The target is a nuclear transport factor 2 family protein from a Chloroflexota bacterium, possibly a single domain of it. The binder is an antibody Fv, with a heavy chain (HC) and a light chain (LC), each numbered sequentially.

Target: MAPLEIDPPTAARAFADAYFNLLRRGADGSLVLSRDHWRLEEATRDTFRFSAREEDAPDLEVRLDDVERLVWDRLPRQQVRSQIRFVLVSGDLWTFSGAVDESALPDRAVAP

Starting design: VH: EVQLVESGGGLVQPGGSLRLSCAASGFPINVYSMHWVRQAPGKGLEWVASIKERWGMTYYADSVKGRFTISADTSKNTAYLQMNSLRAEDTAVYYCARLSVSPEYPIGLSYWGQGTLVTVSS VL: DIQMTQSPSSLSASVGDRVTITCRASQSISNTLAWYQQKPGKAPKLLIYSASTLQSGVPSRFSGSRSGTDFTLTISSLQPEDFATYYCQQYKSRRMTFGEGTKVEIK

The site centres on the target strand carrying E68, R69 and L70, flanked by helical D65, the E5–P8 stretch and the V89–S90 loop. Binder residues are marked HC or LC, and unmarked residues belong to the target. All structures and effects on binding here are computed predictions, not measurements.

Each variant is compared with the template, the best design so far.

## The two CDR3 loops

Q: What does HC P106->V + LC R94->I do?

A: It is predicted to be deleterious. In the template, HC P106 rests against V89 and G91, while LC R94 pairs with E68 and hydrogen-bonds to the D65 and V67 backbone. Isoleucine cannot make those polar contacts, but the variant has no reliable docked structure, and either mutation could be responsible.

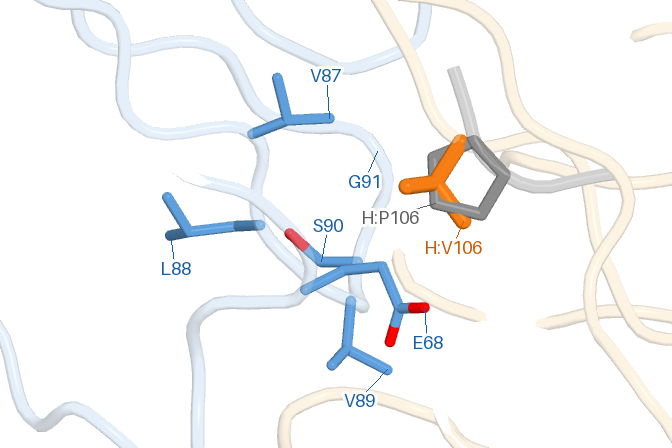
HC P106->V near E68 and V87–G91, with the old side chain gray, the new one orange and target residues blue. Throughout, dashed lines are the polar contacts of just the one model drawn; the discussion ignores those that don't recur across predictions.

## HC 33 and 59

Q: How does HC S33->D + HC Y59->F fare?

A: It ranks worse, with no dependable binding mode. HC S33 in CDR-H1 hydrogen-bonds to E68, so aspartate there may be repelled. HC Y59 in CDR-H2 lies against D65 and loses its hydroxyl. The two effects cannot be separated.

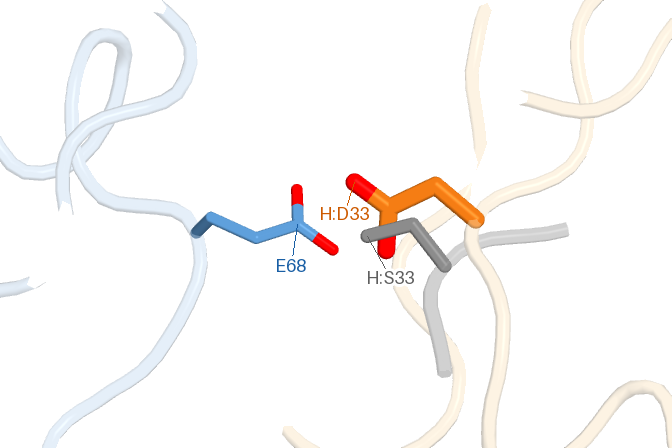
HC S33->D beside E68.

## The two CDR1 loops

Q: What about HC V31->T + LC T32->L?

A: The pair is expected to hurt. HC V31 only grazes E5 and R69, whereas LC T32 sits against S90. Leucine may crowd that loop, though the variant's placement is too uncertain to tell.

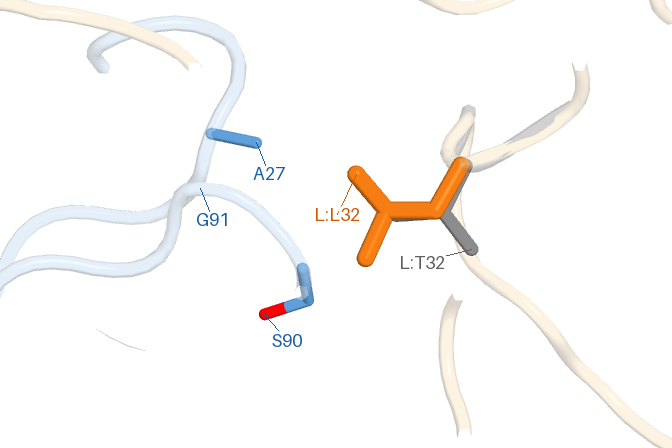
LC T32->L, overlaid on the template's pose, near A27, S90 and G91.

## HC 106

Q: What does HC P106->V do alone?

A: It is predicted to be beneficial and becomes the template. This CDR-H3 position trades contact with V89 and G91 for packing against E68, which HC V101 now also touches. HC V31 gains a backbone hydrogen bond to R69 and HC Y59 a hydrogen bond to D65, while HC S33 loses its backbone bond to E68. Removing proline's constraint may let the loop resettle. The result also points to LC R94->I as the liability in the first variant.

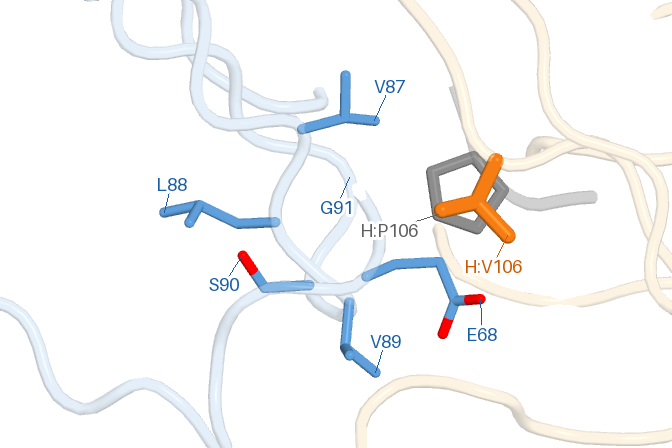
HC P106->V with E68 and V87–G91.

## HC 31 and 99

Q: What follows from HC V31->D + HC L99->R?

A: The variant ranks better, and both mutations carry forward. HC L99 lay against E68; arginine instead hydrogen-bonds to the V89 backbone. Further along CDR-H3, HC S102 bonds to R69 through the backbone, HC P103 meets V71, and HC E104 forms a salt bridge with R25, although HC Y105 leaves R25. HC D31 gives up valine's contacts with R69 and V110 and sits near the like-charged E5. The gain plausibly comes from CDR-H3, but neither mutation is isolated.

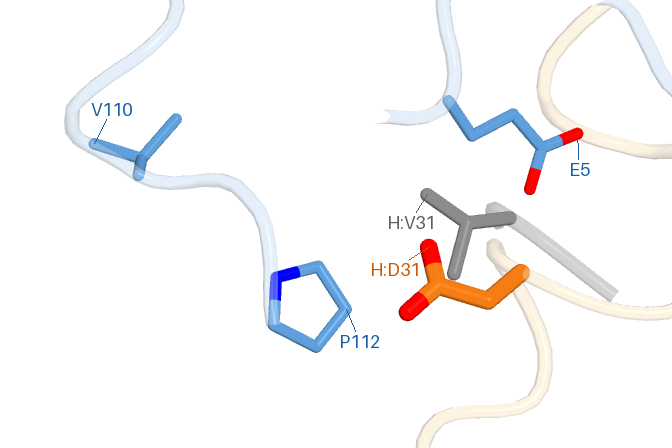
HC V31->D with E5, V110 and P112.

## HC 59 and 102

Q: How does HC Y59->Q + HC S102->D compare?

A: It is predicted to be harmful. Tyrosine both packs against and hydrogen-bonds to D65, which glutamine hardly reaches. HC D102 loses the backbone bond to R69 and only brushes it, despite their opposite charges. HC P103 leaves V71, and LC R94 loses its E68 salt bridge and D65 backbone bond. Either mutation may drive this loosening.

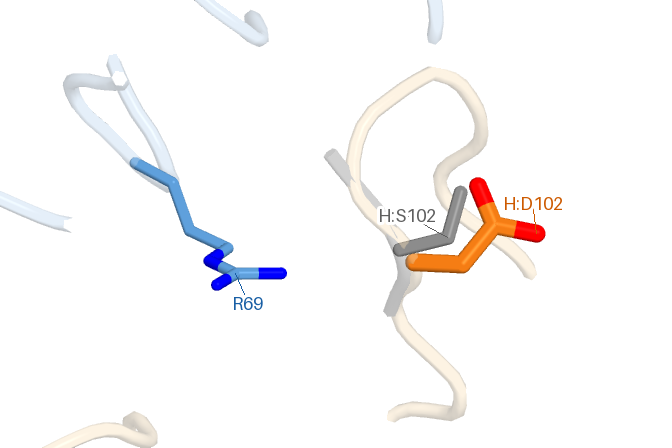
HC S102->D next to R69.

## HC 33 and 57

Q: What is the effect of HC S33->N + HC M57->R?

A: It is expected to help, giving a new template. HC N33 keeps the hydrogen bond to E68 without adding charge. In CDR-H2, methionine touched L64, whereas arginine forms salt bridges with D46 and D65 and bonds to the R45 backbone. HC R99 also takes over the E68 salt bridge from LC R94, and HC Y105 returns to R25. Matching the acidic patch is a likely benefit, though HC N33 may contribute.

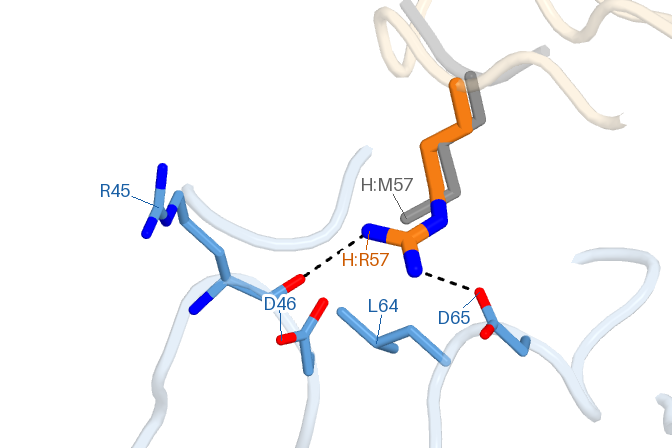
HC M57->R among R45, D46, L64 and D65.

## HC 57 and 104

Q: Where does HC R57->M + HC E104->D land?

A: It ranks worse. Methionine returns to L64, giving up arginine's bonds to R45, D46 and D65. HC D104 keeps the backbone bond to R25 and the contact with L93 but loses the R25 salt bridge, perhaps because it is shorter. Both mutations remove charge pairs, so either could explain the drop.

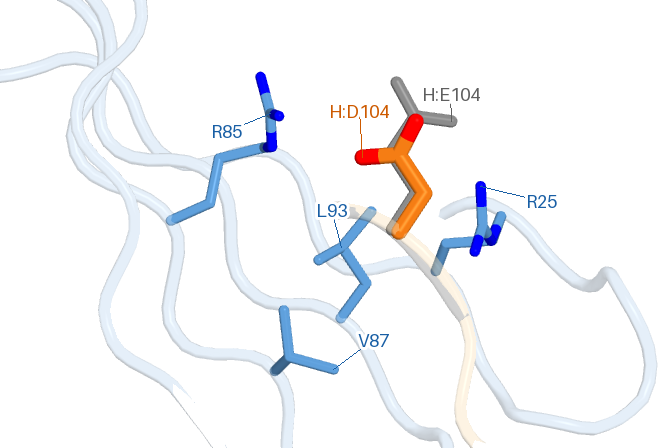
HC E104->D with R25, R85, V87 and L93.

## HC 105

Q: What happens with HC Y105->F?

A: It is predicted to be neutral, so the template keeps tyrosine. Both rings lie against R25, suggesting that the hydroxyl adds little. HC R57 comes near the like-charged R45 without evident cost.

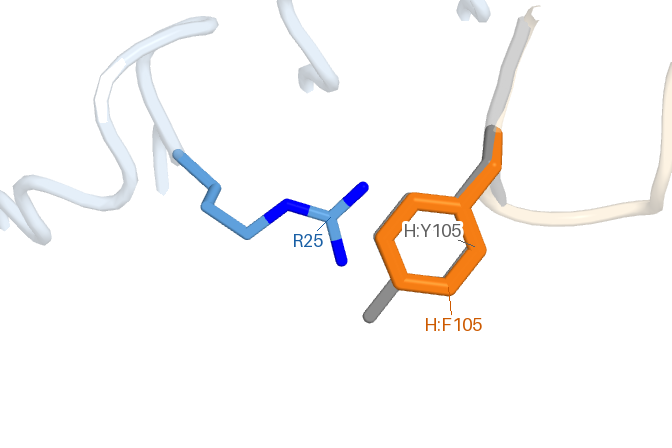
HC Y105->F against R25.

## LC 91

Q: What does LC Y91->P do?

A: It ranks far worse, and no trustworthy complex emerges. Tyrosine in CDR-L3 packs against S90. Proline removes that ring and restricts the backbone, which may distort the loop that also carries LC R94.

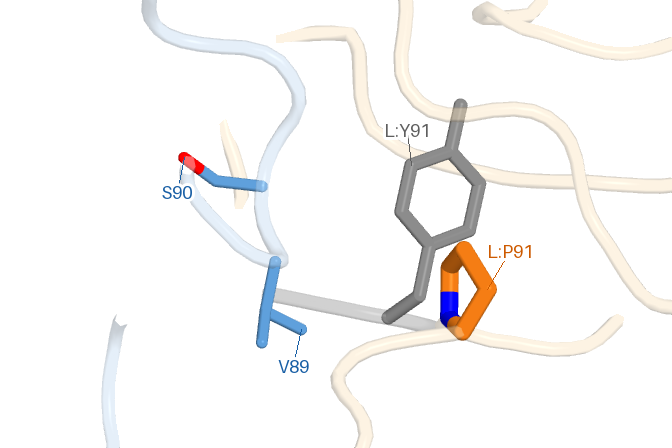
LC Y91->P, overlaid on the template's pose, near V89 and S90.

## LC 91 again

Q: And LC Y91->W?

A: It is expected to hurt. Tryptophan still contacts S90, but HC E104 loses L93, HC Y105 loses R25, and HC R57 nears R45. The larger ring may displace neighbouring CDR-H3, making tyrosine the best fit of the three.

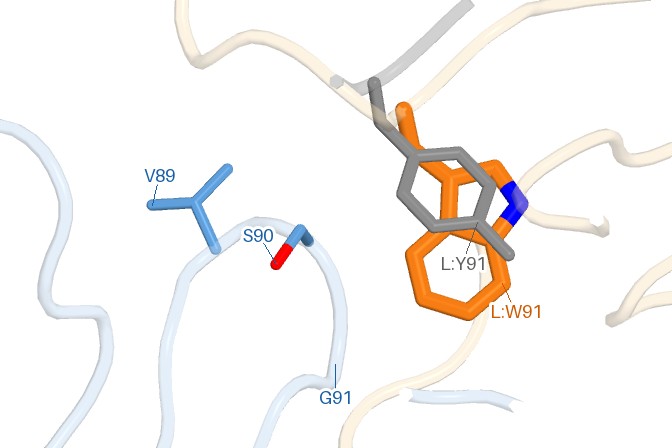
LC Y91->W with V89, S90 and G91.

## HC 104

Q: How does HC E104->P fare?

A: It is predicted to be deleterious. Proline still touches L93 but loses both the salt bridge and the backbone bond to R25, consistent with having neither a charge nor a backbone NH. The loop seems to shift as well: HC V101 leaves E68, HC S102 loses its R69 bond, and HC P103 leaves P3.

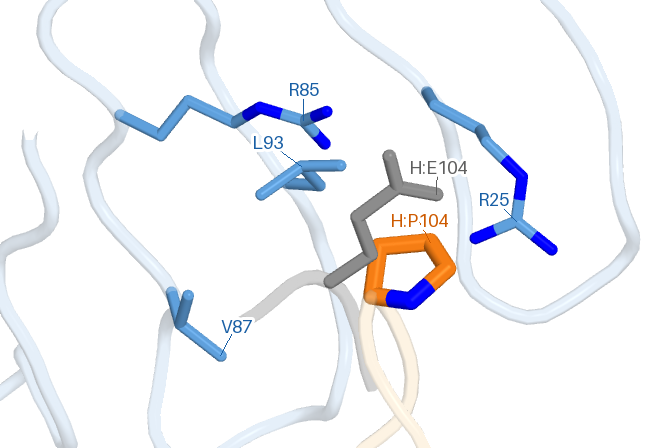
HC E104->P with R25, R85, V87 and L93.

## HC 99

Q: What comes of HC R99->S?

A: It is expected to hurt greatly. Arginine links the E68 carboxylate to the V89 backbone, while serine scarcely reaches E68. HC P103 loses V71 and LC Y91 loses S90. LC R94 regains its E68 salt bridge and, with HC V106, touches V89, but this does not compensate. Length and positive charge both appear valuable here.

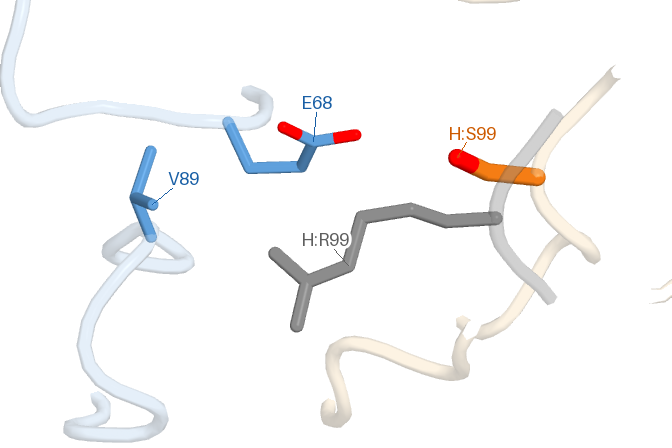
HC R99->S with E68 and V89.

## LC 32

Q: What is the effect of LC T32->S?

A: It is predicted to be helpful and joins the template. Serine keeps threonine's packing against S90 and adds a hydrogen bond to its backbone, while LC N31 gains contact with D28. Dropping a methyl group may let CDR-L1 settle closer.

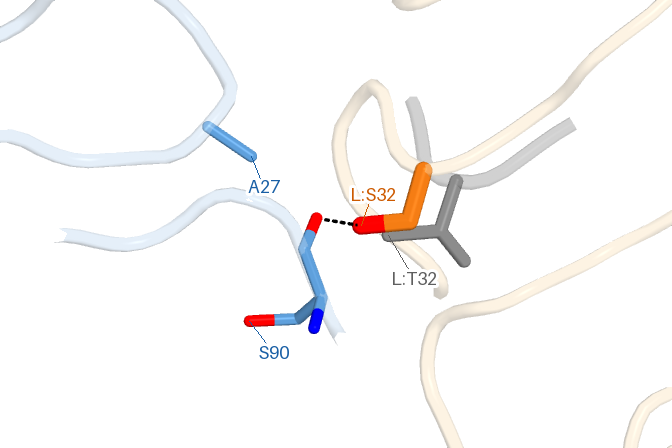
LC T32->S near A27 and S90.

## HC 55 and LC 32

Q: What about HC W55->L + LC S32->H?

A: It ranks far worse and cannot be docked with confidence. HC W55 spans D7, P8, V67, R69 and L70, a surface leucine probably cannot cover. Histidine may also be too bulky beside S90, so the cause remains unresolved.

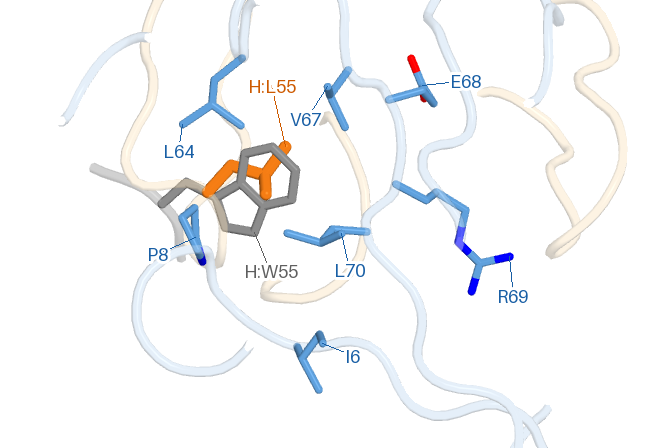
HC W55->L among I6, P8, L64 and V67–L70.

## What this target wants

The best design carries HC V31->D + HC S33->N + HC M57->R + HC L99->R + HC P106->V + LC T32->S. It ranks far better than the start, with a confidently predicted interface.

Final design: VH: EVQLVESGGGLVQPGGSLRLSCAASGFPINDYNMHWVRQAPGKGLEWVASIKERWGRTYYADSVKGRFTISADTSKNTAYLQMNSLRAEDTAVYYCARRSVSPEYVIGLSYWGQGTLVTVSS VL: DIQMTQSPSSLSASVGDRVTITCRASQSISNSLAWYQQKPGKAPKLLIYSASTLQSGVPSRFSGSRSGTDFTLTISSLQPEDFATYYCQQYKSRRMTFGEGTKVEIK

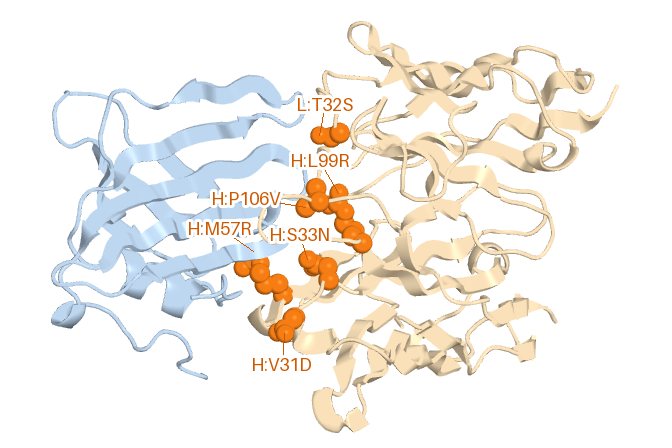
The final complex, with the target pale blue, the binder pale orange and side chains that differ from the start as orange spheres.

The predictions favor positive charges and hydrogen-bond donors facing the target's acidic residues and exposed backbone. HC R99, between E68 and V89, has the clearest support. HC R57 meets D46 and D65, HC K52 pairs with E5, LC R94 binds the D65 and V67 backbone, and neutral HC N33 bonds to E68. HC D31 remains close to E5 and has no demonstrated benefit of its own.

Around these contacts, the predictions favor valine at HC 106, glutamate at HC 104 by R25 and L93, either tyrosine or phenylalanine at HC 105, and tyrosine at LC 91 with a small serine at LC 32 against S90.

They disfavor serine at HC 99, proline at HC 104 or LC 91, and tryptophan at LC 91. Evidence from paired mutations also argues, less firmly, against replacing HC W55, HC Y59 or LC R94, placing acids at HC 33 or HC 102, and adding bulk at LC 32.